Target, NifQ: MNTTLNESSDSRYSKLEMLKLEREVMVFLQGYAKNRYSKYVIAPHIAAMSLQMNHLYEAMGFKNRVQMGKYMKCHFPKLAELKPVDKLWKKFLYDSINRVAPFCFTCKDNSNCFACQLAG

Starting minibinder, 71 residues: NLKAQVEKVLEEQGIPIMGQAMLQLIEENKGGEESPEEFLEGMSEEEFEEFMRQNQERLMEIALQIIAALQ

Co-folded model of the target and the binder:
């Protein structure tokens, strides 16, 4: 159906590496969770969604990046204070763990993702 | 299906916790009128640590059940 767009099979990572990335993102988010619900329910959910090819806000079911930002501020307020305004959430999460997102081939979200492509 | 295959390997390493599995574990243990967040935040630190310790195996079991149901 959407085979020409892709690309789960075209990730730069093996399936085992993808699950390792999921854990690393989850553990990072958990360090900034405001409470247990954010830590044990929301952080794992975001980590799983961060592996998808689409923009993180779309994977999370939000209509725009403003909704995504409010959500992150709600569950990870100290982390939201650390994120540079002009960096996208998925890019920021993966930079923070020194990794590149699985499908970061060409960034279509108008951010400064050039370093992400070079790292991959 | 691919996550199911590799998730089994990672569970041998003690690697956790899908948000859905945790939410289902909470639903199995909370009162019907209580929200999942209220349940978790209503425990003392010691109660929560014991809850997680006692339910670690059930949580993994739920995660595997969720993955299996997606197939």
């Amino acid at each position: 159906m959407n085979t020409t767009l892709n690309e789960s099979s075209d990730s730069r990572y093996s399936k085992l590496e993808m699950l390792k990335l999921e854990r690393e993102v989850m553990v990072f988010l958990q360090g900034y969770a405001k409470n247990r619900y954010s830590k044990y329910v929301i952080a794992p959910h975001i980590a799983a969604m961060s592996l998808q090819m689409n923009h993180l806000y779309e994977a999370m079911g939000f209509k725009n990046r403003v909704q995504m930002g409010k959500y992150m501020k709600c569950h990870f307020p100290k982390l939201a204070e650390l994120k540079p305004v002009d960096k996208l959430w998925k890019k920021f999460l993966y930079d923070s763990i020194n990794r590149v997102a699985p499908f970061c081939f060409t960034c279509k979200d108008n951010s400064n993702c050039f370093a992400c492509q070079l790292a991959g | 299906n691919l996550k199911a295959q590799v998730e089994k390997v990672l569970e041998e390493q003690g690697i956790p916790i899908m948000g859905q599995a945790m939410l289902q574990l909470i639903e199995e243990n909370k009162g019907g009128e209580e929200s999942p967040e209220e349940f978790l935040e209503g425990m003392s630190e010691e109660e929560f640590e014991e809850f997680m310790r006692q339910n670690q195996e059930r949580l993994m079991e739920i995660a595997l059940q969720i993955i299996a149901a997606l197939q």

The site was a mostly helical surface of NifQ, where the starting binder gathered around target residues Asn35, Arg36, Tyr37, Tyr40 and Val41. Met22, in the binder's first helix, lay against target Tyr40 and Val41. The second helix covered target Asn35 to Tyr37, the following loop hydrogen-bonded to Arg36, and Phe48 in the third helix met target Arg36 and Tyr40. All structures here were computed, so every effect on binding is a prediction rather than a measurement.

## Mutant 1: L10F

L10F ranked about level with the starting design, which remained the template, the best design so far. Neither leucine nor the larger phenylalanine made lasting contact with NifQ from this first-helix position.

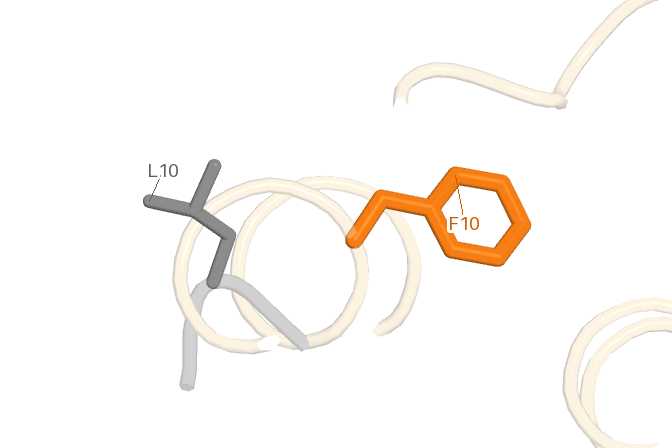
L10F, with the old binder laid onto the new pose, the old side chain gray and the new one orange; target residues, blue in close-ups, are too distant to appear. These views use one predicted model apiece and draw its polar contacts as dashes; the text goes by what most predictions agree on, which may be fewer bonds.

## Mutant 2: L2E

Predicted binding was essentially unchanged by L2E, and the template was kept. The pose shifted, but this position at the start of the first helix had no stable target contact, whether hydrophobic or charged.

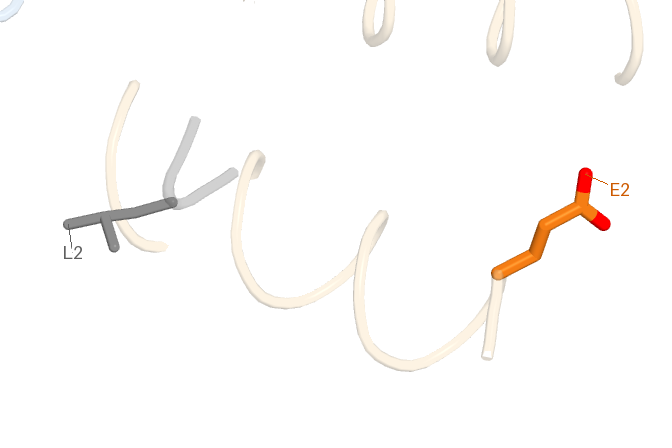
L2E, with the old binder laid onto the new pose and no target residue near enough to draw.

## Mutant 3: M22Q, E37M, S44D

Together, M22Q, E37M and S44D ranked far worse and were discarded. In the template, Met22 touched target Tyr40 and Val41, Glu37 hydrogen-bonded to target Asn35, and the Ser44 backbone bonded to target Arg36. The mutant could not be placed reliably. Making a hydrophobic contact polar or removing a hydrogen-bonding group may have hurt, but no change was isolated.

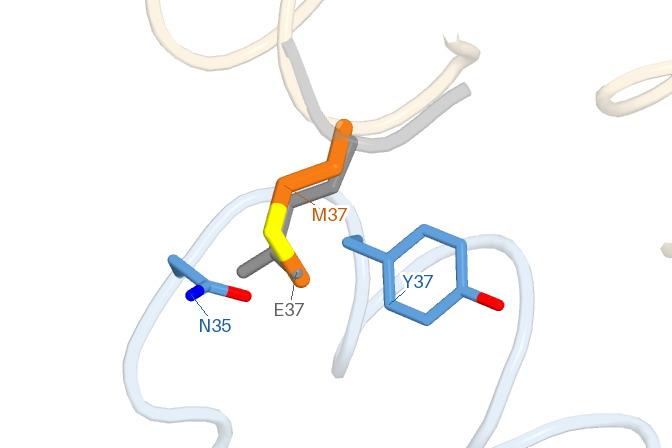
E37M with target Asn35 and Tyr37.

## Mutant 4: P16A

P16A was predicted to improve binding and became the template. Pro16, in the binder's first helix, had made no consistent contact, whereas Ala16 rested against target Ala48 and formed a backbone hydrogen bond to target Glu22. Proline lacks an amide hydrogen and constrains the backbone, so its removal plausibly let this stretch settle against NifQ.

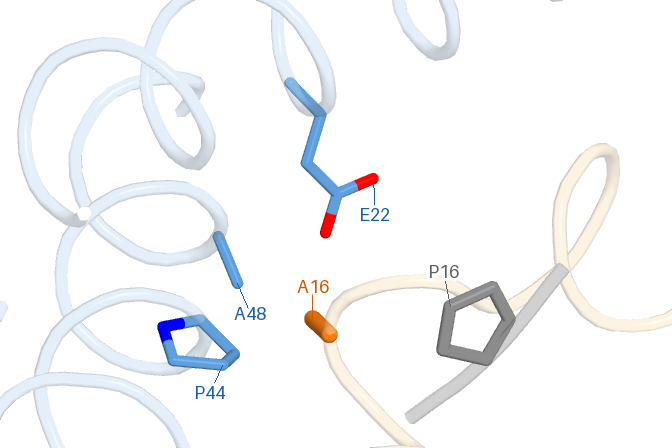
P16A with target Glu22, Pro44 and Ala48, the old binder laid onto the new pose.

## Mutant 5: Q5R, L40V

The pair Q5R and L40V ranked better, and both were carried forward. Binder position 5 stayed without a steady contact. In the second helix, Val40 kept leucine's backbone bond to target Arg36 and its packing against Arg36 and Tyr37. The gains lay elsewhere: binder Ile26 reached target Tyr37, while binder Glu37 and Glu41 formed salt bridges with target Lys34 and Arg36, respectively. A small repositioning could explain this, and either change might have caused it.

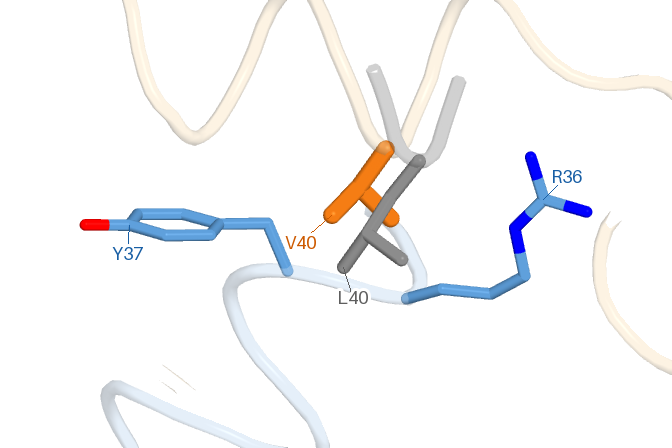
L40V with target Arg36 and Tyr37.

## Mutant 6: L23K, P36I, E45W

Combining L23K, P36I and E45W was predicted to impair binding severely, so the template stood. Binder Leu23 had contacted target Val41, Pro36 had lain against target Tyr37, and Glu45 had grazed target Arg36. No dependable pose emerged. A charge beside valine, a reshaped second helix and a bulky tryptophan in the third were all possible causes.

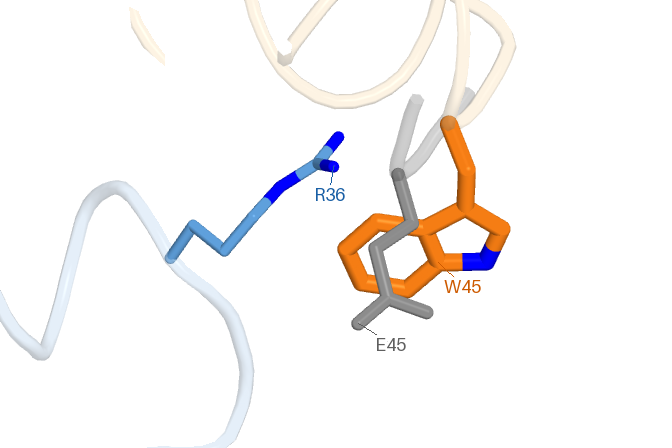
E45W with target Arg36, the mutant laid onto the template's pose.

## Mutant 7: E41D

E41D ranked worse and was dropped. Asp41, in the binder's second helix, still bonded to the backbone of target Arg36 and Tyr37 and added a hydrogen bond to target Asn35, but it lacked glutamate's salt bridge to Arg36. Binder Ile26 also lost target Tyr37, and binder Glu37 lost target Lys34. With the charge unchanged, the shorter reach was the likely problem.

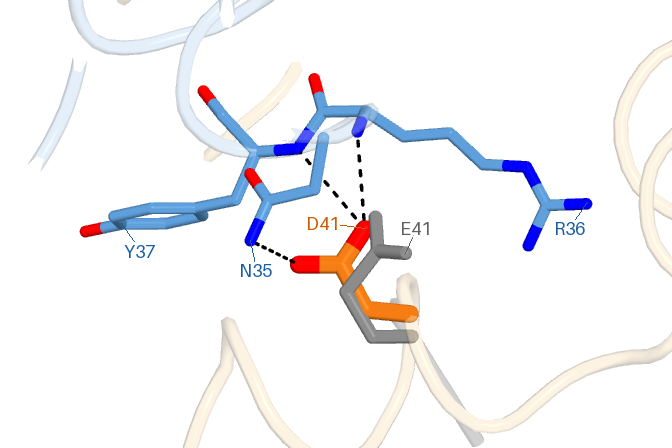
E41D with target Asn35, Arg36 and Tyr37.

## Mutant 8: A16L, S44A, F48L

The mutant carrying A16L, S44A and F48L ranked far worse and was set aside. Leu16 touched target Ala48 but lacked the backbone bond to target Glu22. In the loop, Ala44 only brushed target Arg36, where serine had made a backbone bond. Leu48 kept target Arg36 but lost Tyr40, and binder Ile26 left target Tyr37. These losses, including an aromatic contact, may have added up.

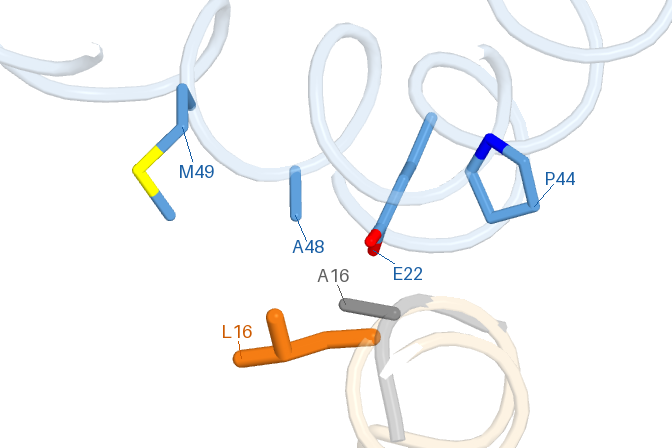
A16L with target Glu22, Pro44, Ala48 and Met49.

## Mutant 9: G19S, E45D

G19S with E45D was predicted to impair binding, and neither was kept. Both original residues had only skimmed NifQ. Ser19 hydrogen-bonded to the backbone of target Val41 and met Pro44, Asp45 formed a salt bridge with target Arg36, and binder Ile15 also reached Pro44. These added contacts did not explain the poorer result.

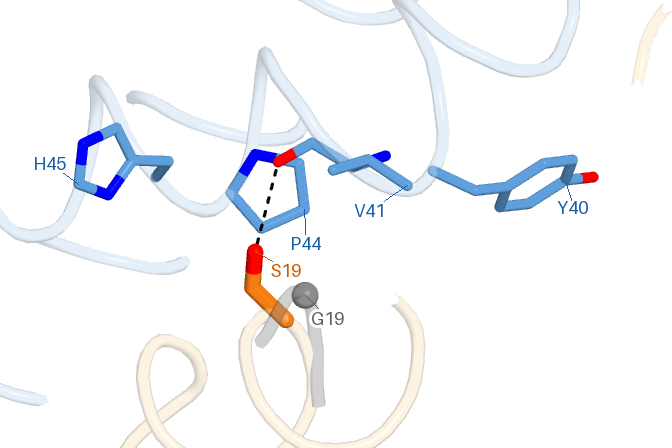
G19S with target Tyr40, Val41, Pro44 and His45.

## Mutant 10: I15V, G19I, L23D

Three first-helix changes, I15V, G19I and L23D, ranked far worse, leaving the template in place. Ile15 had nestled against target Glu22, Arg23 and Met26, Gly19 had lain close to target Tyr40, Val41 and Pro44, and Leu23 had covered Val41. With no trustworthy pose, the cause remained open: valine may have packed less fully, isoleucine may have crowded the surface, or aspartate may have suited a nonpolar neighbor poorly.

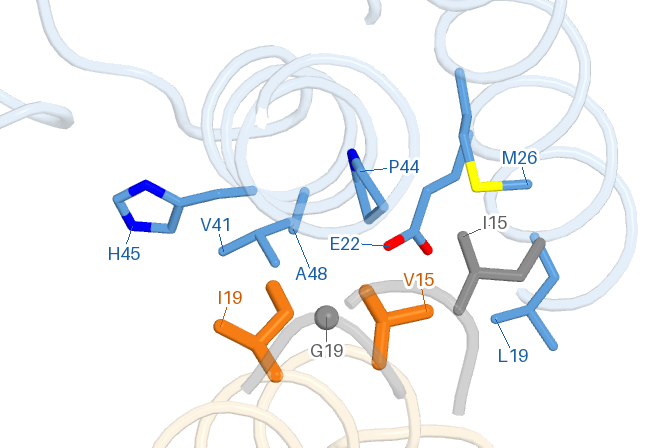
I15V and G19I with target residues including Glu22, Met26, Val41 and Pro44.

## Mutant 11: Q13V

On its own, Q13V ranked worse and was not retained. Gln13 in the first helix had lightly touched target Leu19, while valine made no persistent contact. Binder Glu11 gained a salt bridge to target Arg23, but binder Met22 lost target Val41. The new charge pair may not have compensated for the lost hydrophobic packing.

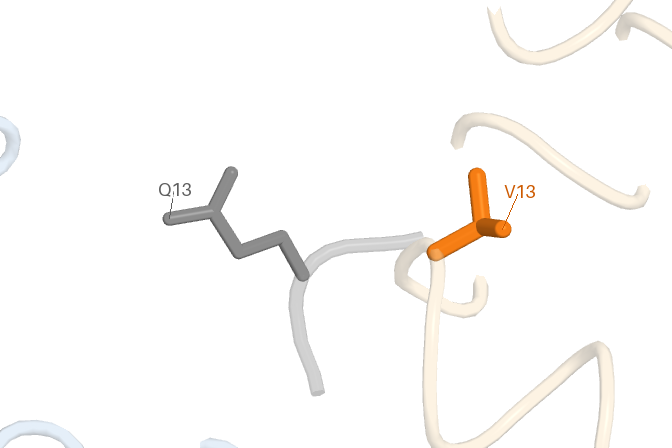
Q13V, with the old binder laid onto the new pose and no target residue within drawing range.

## Mutant 12: I15M, E37R

I15M plus E37R was predicted to impair binding greatly, and the template was unchanged. The mutant's placement was uncertain. Glu37 had paired with target Lys34 and bonded to Asn35, so arginine could have introduced repulsion. Flexible methionine may also have fitted less well than branched Ile15 against target Glu22, Arg23 and Met26.

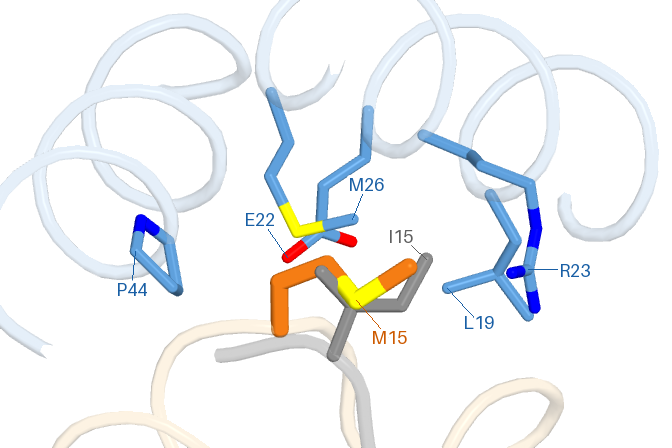
I15M with target Leu19, Glu22, Arg23, Met26 and Pro44.

## Mutant 13: G19A, L23Q, V40L

G19A, L23Q and V40L together ranked better, giving a new template. Ala19 packed against target Pro44, which glycine had scarcely reached. Gln23 exchanged leucine's contact with target Val41 for packing and a hydrogen bond with target Tyr37. The restored Leu40 made the same contacts as valine.

Binder Ile15 gained target Pro44 and binder Glu41 packed against target Arg36, although the Glu37 and Glu41 salt bridges and the Ala16 backbone bond disappeared. Closer packing and the new hydrogen bond may have outweighed those losses, but no single change could be credited.

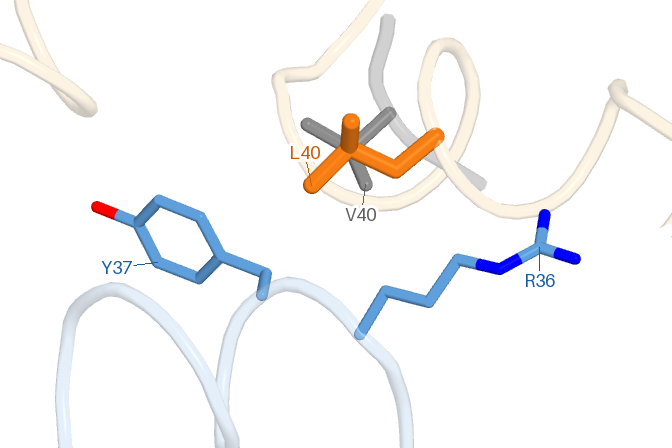
V40L with target Arg36 and Tyr37.

## Mutant 14: I15V, A16S, A19I

With I15V, A16S and A19I, the design ranked far worse and was abandoned. Ile15 had spanned target Glu22, Arg23, Met26 and Pro44, Ala16 had grazed target Glu22 and Ala48, and Ala19 had met Pro44. No convincing pose was found. Mutant 10 also carried Val15 and Ile19, which cast suspicion on those residues without separating them.

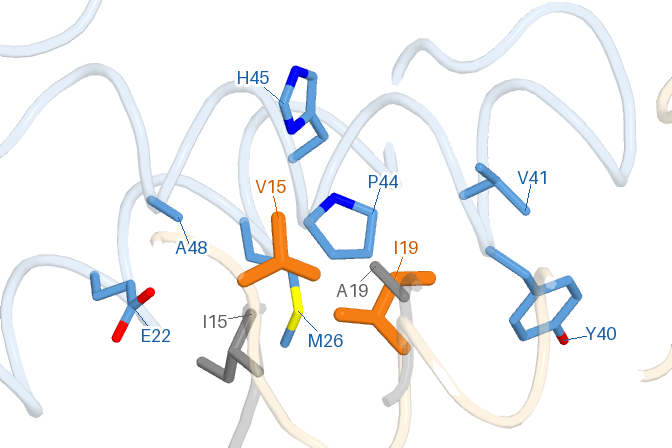
I15V and A19I with target residues including Glu22, Met26, Tyr40 and Pro44, the mutant laid onto the template's pose.

## Mutant 15: I15K, E41W, E45W

The changes I15K, E41W and E45W were predicted to impair binding sharply and were rejected. The complex could not be modeled with confidence. Lysine put a charge where Ile15 had packed, while the tryptophans replaced Glu41, which had bonded to the backbone of target Arg36, and Glu45, which had formed a salt bridge with it. Either region could have been disrupted.

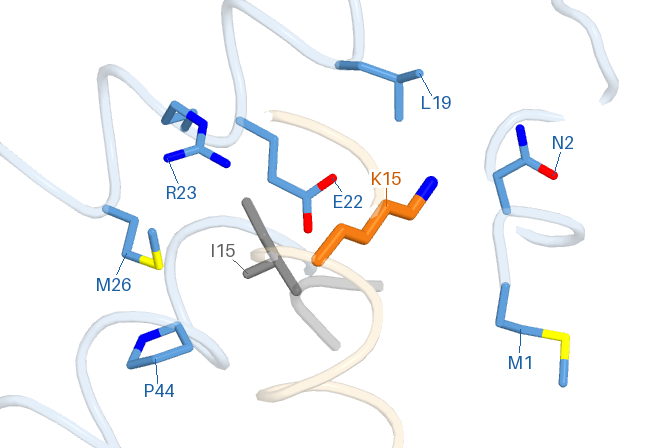
I15K with target residues including Glu22, Arg23, Met26 and Pro44.

## Mutant 16: E41T

E41T alone ranked far worse, and the template was retained. Threonine still touched target Asn35 but lost glutamate's packing and hydrogen bond with target Arg36. Binder Gln23 gained target Val41 but lost its bond to Tyr37, while binder Met22 and Ile26 lost Val41 and Tyr37, respectively. Glu41 thus appeared to help position the wider interface.

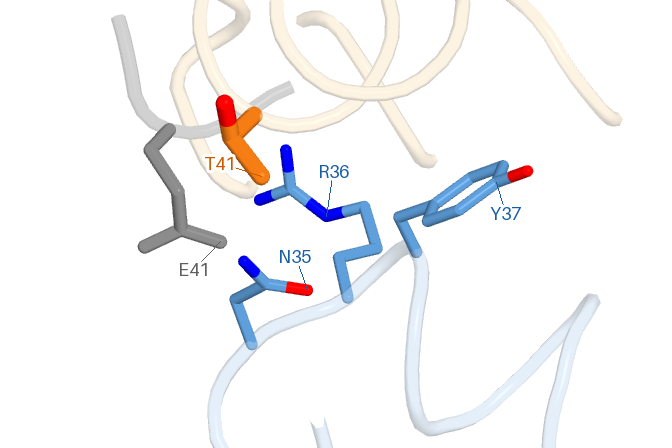
E41T with target Asn35, Arg36 and Tyr37.

## The design and the target's preferences

Mutant 13 was the best design overall. It ranked far better than the start, from which it differed by Q5R, P16A, G19A and L23Q, and its interface was confidently predicted.

Final sequence: NLKARVEKVLEEQGIAIMAQAMQQLIEENKGGEESPEEFLEGMSEEEFEEFMRQNQERLMEIALQIIAALQ

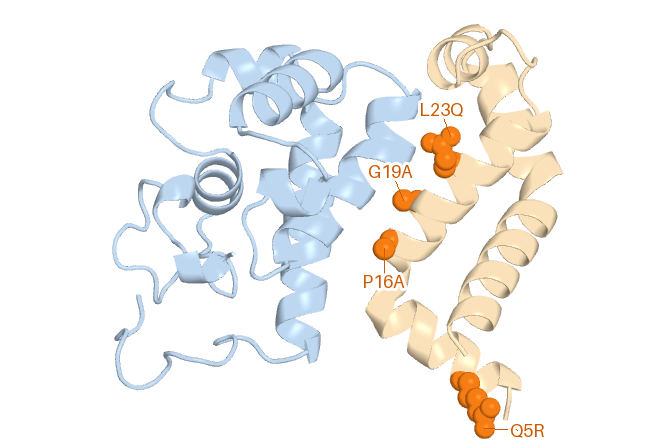
The final complex, with NifQ pale blue, the binder pale orange and side chains that differ from the start as orange spheres.

The predictions favored a binder that surrounded target Arg36 and Tyr37. Arg36 received backbone hydrogen bonds from binder Leu40, Met43 and Ser44, a salt bridge from Glu45 and packing from Phe48. Tyr37 was met by binder Gln23, Ile26, Pro36, Glu37 and Leu40. Nearby, binder Met22 covered target Tyr40 and Val41, Ile15 reached target Met26 and Pro44, and Glu12 paired with target Lys15.

The clearest preferences in the binder came from single changes: glutamate over the shorter aspartate or threonine at 41, alanine over proline at 16, and glutamine over valine at 13. Combined changes suggested, less firmly, isoleucine at 15, a small residue such as alanine at 19, methionine at 22, an uncharged residue at 23, glutamate at 37 and an aromatic ring at 48. Position 40 accepted leucine or valine, and the changes at 2 and 10 made little difference. The predictions argued against shortening Glu41 and, more tentatively, against replacing Ile15, adding bulk at 19 or 45, or placing a charge at 23.